The binder covered a largely hydrophobic surface on a UBC core domain-containing protein from flowering plants (Mesangiospermae), made up of an extended N-terminal segment rich in phenylalanine and one face of a helix. All structures and binding effects described here were computed, not measured, and could be mistaken.

Target sequence: MHFYFFHLVIFIFFCFQTVHEGRIYQLKLFCDKDYPEKPPSVRFHSRINMTCVNHETGLVESKKFGLLANWRREYTMEDILTQLKKEMAASHNRKLVQPPEGTYF

Starting binder, an 85-residue minibinder: QPQPDGDYFVLGPPRKLRELPDGSLEAELVYVMVADDGARRELRETAVARPERTPEYRRYRFLARVQFPDDPRVFPSEIEITLPN

Co-folded model of the target and the binder:
């Protein structure tokens, strides 16, 4: 019996608009065979201090990130990144002390 | 005032996956940048990766250095696809 498993790992780079001007964050999206019915797992490679990001692993915790918690198959990776950018700009995240640039999980 | 950032690099899922006769995997890769002003740019490329095999799976890694026209920034890109044997 053969199983077909498909998974996809993507590194994505983006910049903060606010207190972290010019920083490029690397993150990994993991899609298994159930994508797009299930959301990707999203994990920061670059260290970041955000309320929705597990500070030990870099995982974006779905219970703290509404788009992943209430996923619909029509949502895209661009939607995830757009919402992450909005979260980074939110006041409760902007006041957090950030790790040094160029550090990783 | 510093220039606004807010650009980000979005890599869509690989498309048009095709296994070649020699066991390589061909894919269309789509890279997207969205600027602060909302402008959206896409790059598409066809790439081929050779498999890395174990008894359990075959794995394909697509590595690229992505640079959009008239943008000095270079973004490393890695896509990994793992399929069972």
């Amino acid at each position: 019996m053969h199983f077909y498993f498909f998974h996809l790992v993507i590194f994505i780079f983006f910049c903060f608009q606010t207190v972290h001007e010019g920083r490029i964050y690397q993150l990994k999206l993991f899609c298994d065979k159930d994508y797009p019915e299930k959301p990707p797992s999203v994990r920061f490679h670059s260290r970041i201090n955000m309320t929705c990001v597990n500070h030990e692993t870099g995982l974006v915790e779905s219970k703290k990130f509404g788009l992943l918690a209430n996923w619909r198959r029509e949502y895209t990776m661009e939607d995830i990144l757009t919402q992450l950018k909005k979260e980074m700009a939110a006041s409760h995240n902007r006041k957090l002390v950030q790790p040094p640039e160029g550090t990783y999980f | 005032q510093p220039q606004p950032d807010g650009d980000y690099f979005v890599l869509g899922p690989p498309r048009k996956l095709r296994e070649l006769p020699d066991g390589s995997l061909e894919a269309e890769l789509v890279y997207v940048m969205v600027a602060d002003d909302g402008a959206r740019r896409e790059l598409r490329e066809t790439a081929v990766a050779r498999p890395e095999r174990t008894p359990e799976y075959r794995r394909y890694r697509f590595l690229a250095r992505v640079q959009f026209p008239d943008d000095p920034r270079v973004f490393p890109s890695e896509i990994e696809i793992t399929l069972p044997n």

Initially, the binder's sixth strand paired with the target's extended segment, while its first strand reached across to the target helix around Met77, Glu78, Leu81 and Lys85. Each variant carried one binder mutation, made on the incumbent, the best design up to that point.

## Variant 1: P13T

Pro13, in the binder's first strand, rested against the target's Met77. Predicted affinity following P13T turned out much higher, and this variant became the incumbent.

Thr13 only grazed the target's Leu8 and Met77, but the binder settled into a different position. Its Leu11 now met the target's Met77 and Leu81, and its Phe9 reached the target's Lys85, although a backbone hydrogen bond to the target's Phe11 was lost. Proline lacks an amide hydrogen and constrains the backbone, so replacing it may have let the strand lie better against the helix.

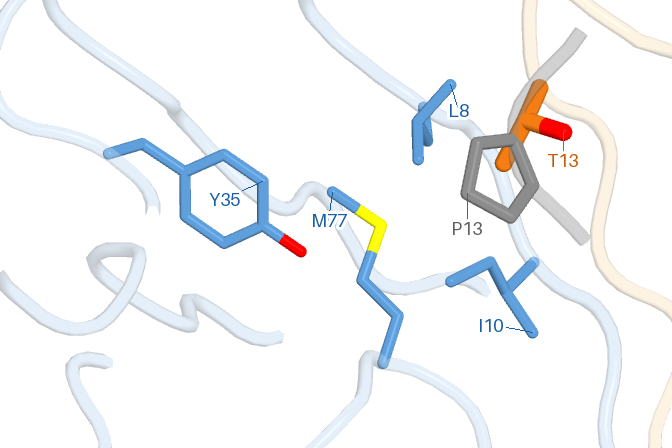
P13T with target Leu8, Ile10, Tyr35 and Met77; in close-ups the old side chain is gray, the new one orange and the target's residues blue. The close-ups each come from a single predicted structure, whose polar contacts are dashed; the discussion ignores those that don't recur across predictions.

## Variant 2: E80A

Glu80, in the binder's sixth strand, lay against the target's His7 and made hydrogen bonds to it, including one between backbones. Versus the incumbent, E80A was predicted to be about as good a binder, and it was not retained.

Ala80 made a backbone hydrogen bond with the target's Val9 instead. Since strand pairing uses main-chain atoms, the glutamate side chain was probably dispensable.

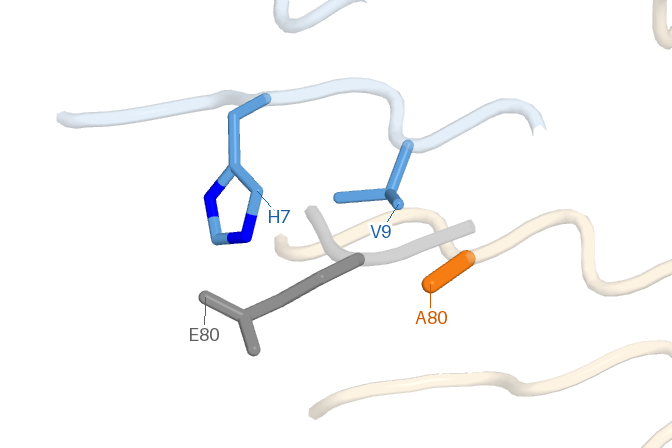
E80A with target His7 and Val9.

## Variant 3: E80L

E80L put a branched hydrocarbon in place of the same glutamate beside the target's His7. There was reason to expect binding neither stronger nor weaker, so the incumbent stayed.

Leu80 merely brushed that histidine, which suggested that the extra hydrophobic bulk had little to bury itself against.

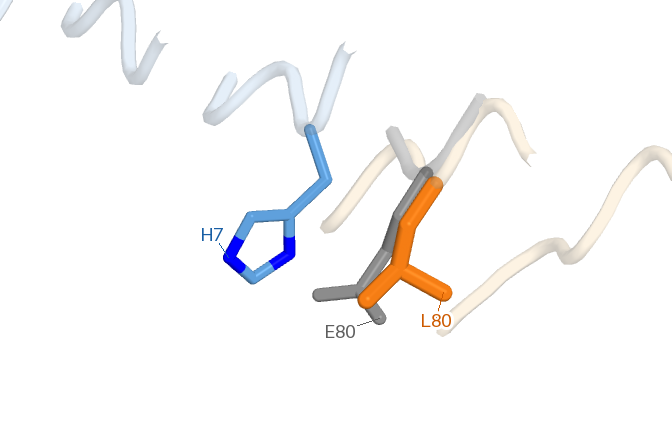
E80L with target His7.

## Variant 4: P84L

Pro84, at the end of the binder's sixth strand, made only glancing contact with the target's Met1 and Phe3. With P84L in place, the modelled binder plausibly held the target about as well, and proline was kept.

Leu84 packed against the target's Tyr4 and Phe6, but binder Leu83 lost its contact with that tyrosine and binder Thr82 lost a backbone hydrogen bond to the target's Phe5. Gains and losses may have cancelled.

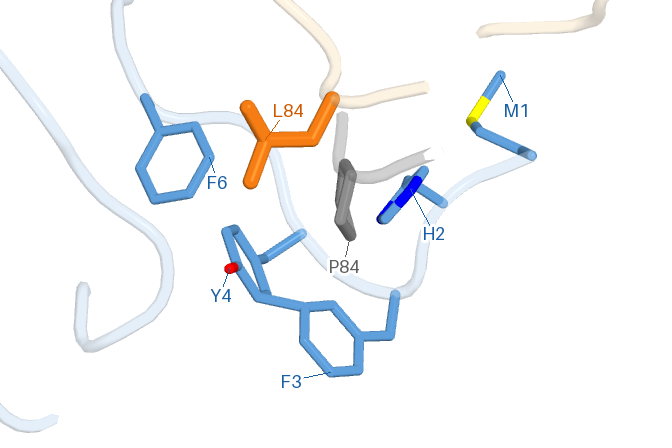
P84L with target Met1, His2, Phe3, Tyr4 and Phe6.

## Variant 5: R58D

R58D reversed the charge of Arg58, a residue in the binder's fifth strand with no lasting target contact. The variant brought no predicted gain or loss and was set aside.

Asp58 also stayed clear of the target, presumably too far away for its charge to matter.

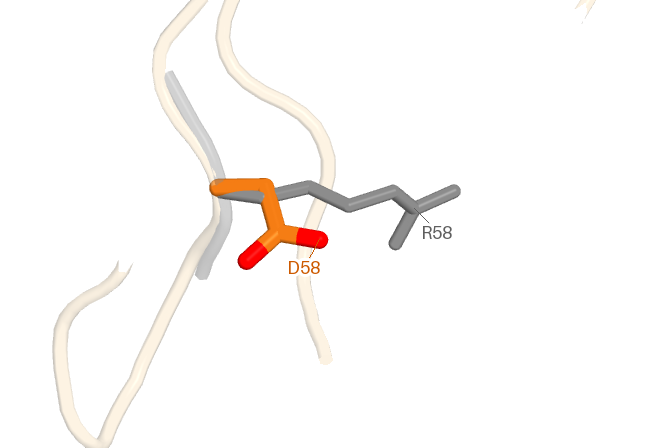
R58D, with the old binder laid onto the new pose and no target residue near enough to draw.

## Variant 6: F9I

Phe9, in the binder's first strand, lay across Glu78, Leu81 and Lys85 of the target helix. Computed affinity following F9I came out lower, so phenylalanine stayed.

Ile9 still reached the target's Leu81 and Lys85 but no longer its Glu78. A shorter, branched side chain probably could not span the helix face as the flat ring did.

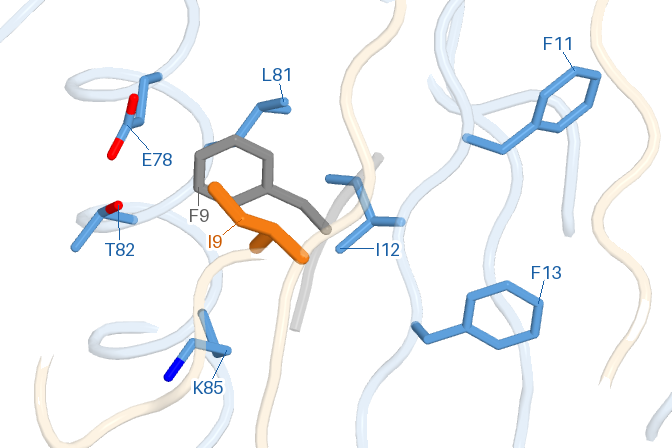
F9I with target Phe11, Ile12, Phe13, Glu78, Leu81, Thr82 and Lys85.

## Variant 7: I81L

I81L replaced Ile81, which sat in the binder's sixth strand against the target's Phe6, with its isomer. Compared with the incumbent, this was probably an equally good binder in the model, and it was not carried forward.

Leu81 of the binder touched the target's Phe5 and His7 only lightly. The position apparently tolerated a change of shape while it remained aliphatic.

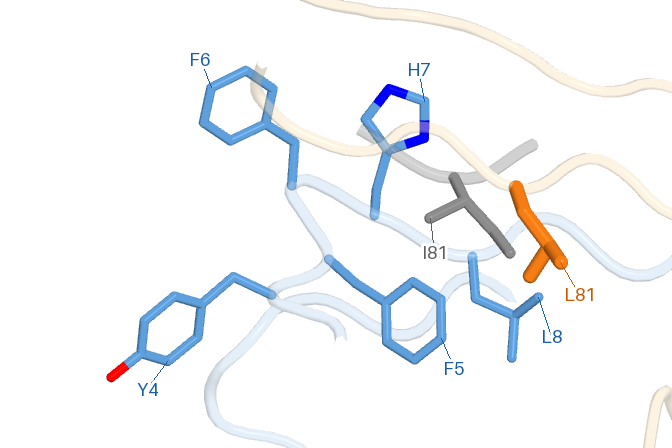
I81L with target Tyr4, Phe5, Phe6, His7 and Leu8.

## Variant 8: F9G

F9G removed the binder's Phe9 side chain, which covered the target's Glu78, Leu81 and Lys85. Binding was expected to be far weaker, and the variant was rejected.

Gly9 did little more than graze the target's Ile12, and binder Leu11 came away from the target's Ile10. The larger penalty than with isoleucine fitted a need for side-chain bulk against the helix, though glycine's flexibility may also have loosened the strand.

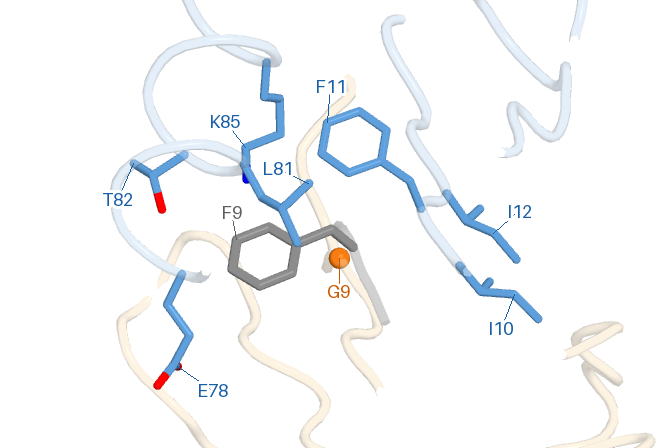
F9G with target Ile10, Phe11, Ile12, Glu78, Leu81, Thr82 and Lys85.

## Variant 9: E19L

Glu19, further along the binder's first strand, had no consistent contact with the target. With E19L in place, the binder was predicted to bind better, and this became the incumbent, carrying P13T/E19L.

Leu19 only skimmed the target's Met1 and Phe3, but the binder shifted again. Its Asp7 gained hydrogen bonds to the target's Thr18 and packed against the target's Lys85, while a few strand contacts were lost. Removing a charge near the hydrophobic N-terminus may have favored this arrangement, although leucine's own slight contacts did not explain the gain.

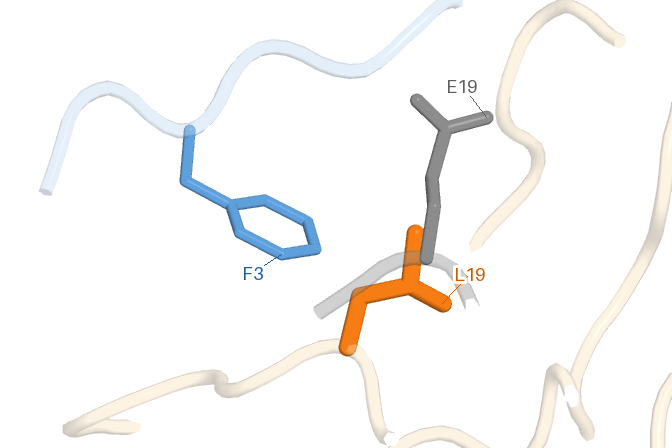
E19L with target Phe3.

## Variant 10: F9M

In the new incumbent, binder Phe9 touched the target's Phe14, Glu78, Leu81, Thr82 and Lys85, and F9M exchanged its ring for a flexible thioether chain. The variant was dropped, with far worse predicted binding.

Met9 kept only the contact with the target's Leu81. The binder moved, and its Leu17 and Leu25 left the target's Phe3. Together with isoleucine and glycine, this suggested that the site needed a broad, rigid ring and that hydrophobicity alone was insufficient.

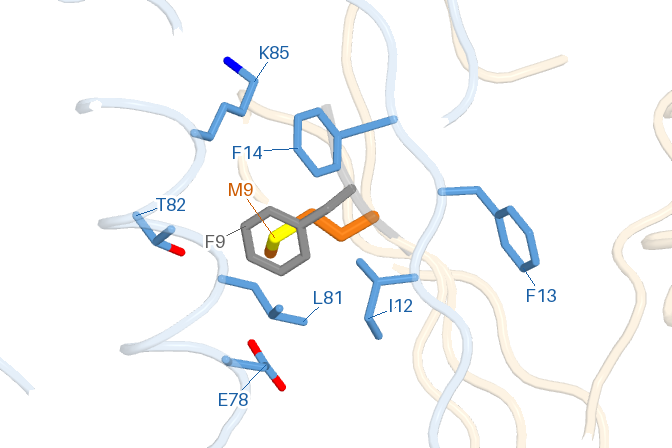
F9M with target Ile12, Phe13, Phe14, Glu78, Leu81, Thr82 and Lys85.

## Variant 11: E80D

Binder Glu80 now made a backbone hydrogen bond with the target's Val9, and E80D shortened it by one methylene. Predicted affinity turned out lower, and glutamate was retained.

Asp80 lost that bond and made only marginal contact with the target's His7, Leu8 and Val9, while binder Ile79 left the target's Ile10. Alanine and leucine had been tolerated in the earlier incumbent, so aspartate's poor fit to β-strand geometry seemed a likelier cause than its length.

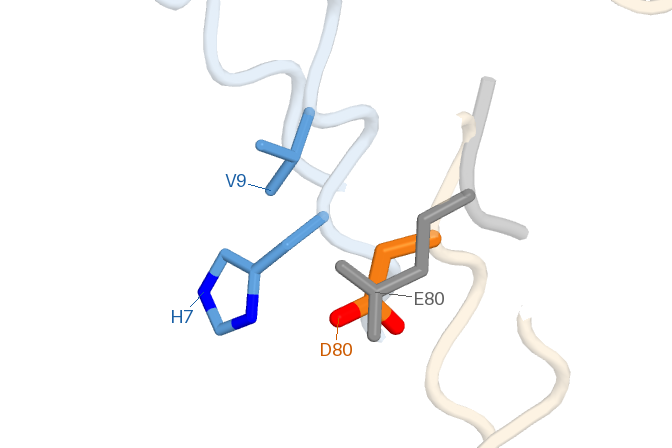
E80D with target His7 and Val9.

## Variant 12: R40L

Arg40, in the binder's third strand, formed a salt bridge with the target's Glu78. Against the incumbent, R40L was probably the weaker binder by prediction, so it was discarded.

Leu40 made no stable target contact, the binder shifted, and its Asp7 lost the hydrogen bonds to the target's Gln17 and Thr18. The ion pair may have helped hold the binder in position over the helix.

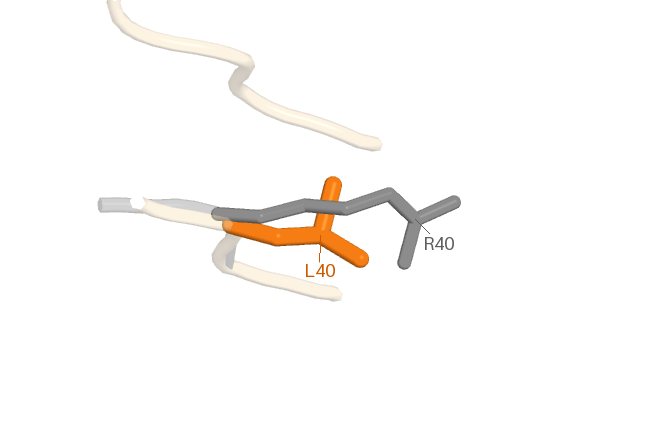
R40L, with the old binder laid onto the new pose and no target residue near enough to draw.

## Variant 13: R18W

Arg18, in the binder's first strand, lay just within reach of the target's Phe3. There was reason to expect weaker binding from R18W, and arginine stayed.

Trp18 found no lasting partner on the target. Binder Leu11 regained the target's Ile10, but binder Asp7 lost its contacts with the target's Thr18 and Lys85. Nothing local explained these distant changes.

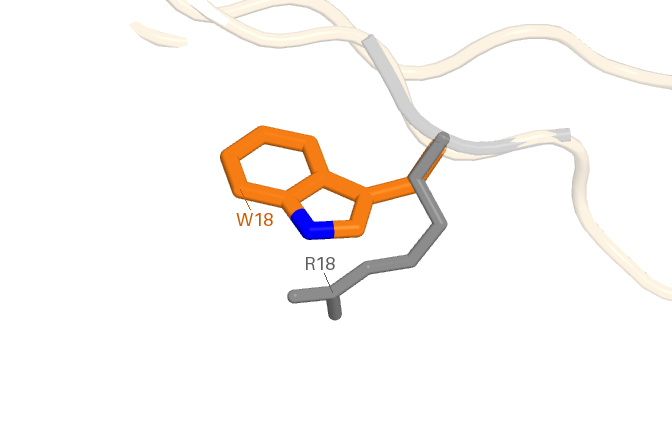
R18W, with the old binder laid onto the new pose and no target residue near enough to draw.

## Variant 14: D7W

Asp7, in the loop before the binder's first strand, packed against the target's Phe16 and Lys85 and hydrogen-bonded to the target's Gln17 backbone and Thr18. With D7W in place, the modelled binder plausibly bound worse, and the mutation was not kept.

Trp7 lay on the target's Lys85 and Ala89, and the binder moved. Backbone hydrogen bonds from binder Tyr8 and Val10 to the target's Cys15 and Phe13 disappeared. The small carboxylate had probably pinned the end of this strand pairing in a way the indole could not.

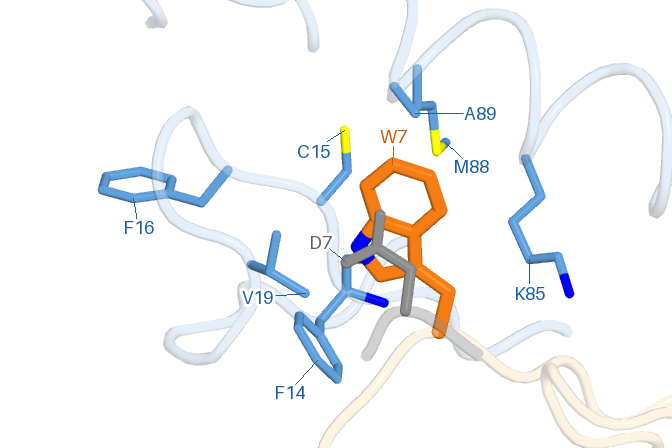
D7W with target Phe14, Cys15, Phe16, Val19, Lys85, Met88 and Ala89.

## Variant 15: R40Y

R40Y substituted a phenol ring for the binder's Arg40, the salt-bridge partner of the target's Glu78. This variant was expected to bind worse and was dropped.

Tyr40 scarcely reached that glutamate, and binder Val34 lost its packing against it. With both uncharged replacements faring worse, arginine's positive charge and reach appeared to matter.

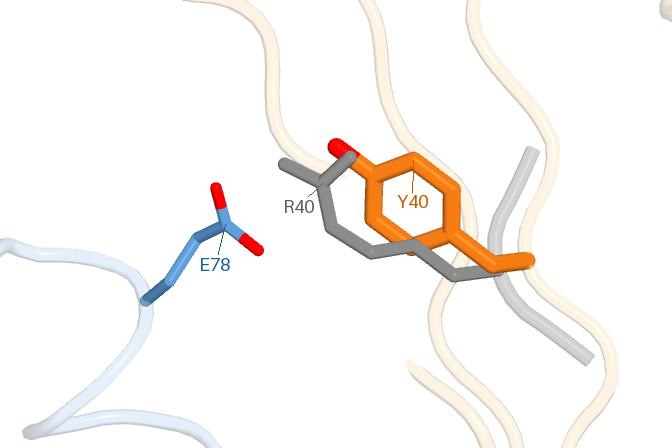
R40Y with target Glu78.

## Variant 16: V34K

Val34, in the binder's second strand, packed against the target's Glu78. Computed affinity following V34K was lower, so valine remained.

Lys34 only brushed the target's Glu78 and Thr82 and formed no salt bridge, while the binder lost contacts with the target's Phe6, Ile10 and Thr18. With binder Arg40 already pairing with the glutamate, a second long cation probably offered less than valine's compact packing.

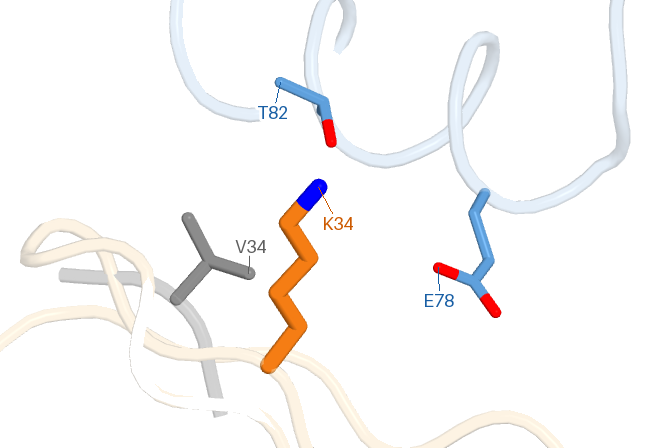
V34K with target Glu78 and Thr82.

## The resulting design

The best design overall was P13T/E19L, which had a confidently modelled interface and was predicted to bind far better than the starting binder.

Final sequence: QPQPDGDYFVLGTPRKLRLLPDGSLEAELVYVMVADDGARRELRETAVARPERTPEYRRYRFLARVQFPDDPRVFPSEIEITLPN

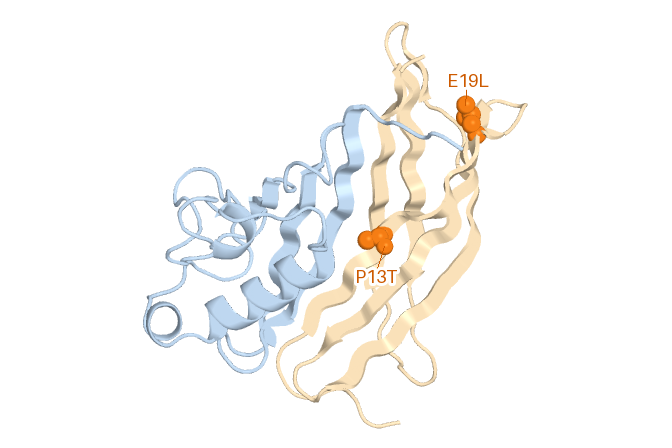
The whole final complex, with the target pale blue, the binder pale orange and the side chains changed from the start as orange spheres.

The predictions favored a binder that paired two strands with the target's N-terminal segment: binder Tyr8 and Val10 with target Cys15 and Phe13, and binder Glu78, Glu80 and Thr82 with the target stretch from Phe6 to Phe11. Threonine over proline at binder position 13, and leucine over glutamate at 19, seemed to help mainly by changing how the binder sat.

Against the target helix, the predictions favored an aromatic ring at binder position 9, compact valine at 34, and arginine at 40 to pair with the target's Glu78. Binder Leu11 and Asp36 added packing and a salt bridge to the target's Lys85, though neither was varied. Binder position 7 was best served by a small hydrogen-bond acceptor facing the target's Gln17 and Thr18.

The substitutions to avoid, by these predictions, were smaller or more flexible residues at binder position 9, uncharged ones at 40, lysine at 34, aspartate at 80, and tryptophan at 7 or 18.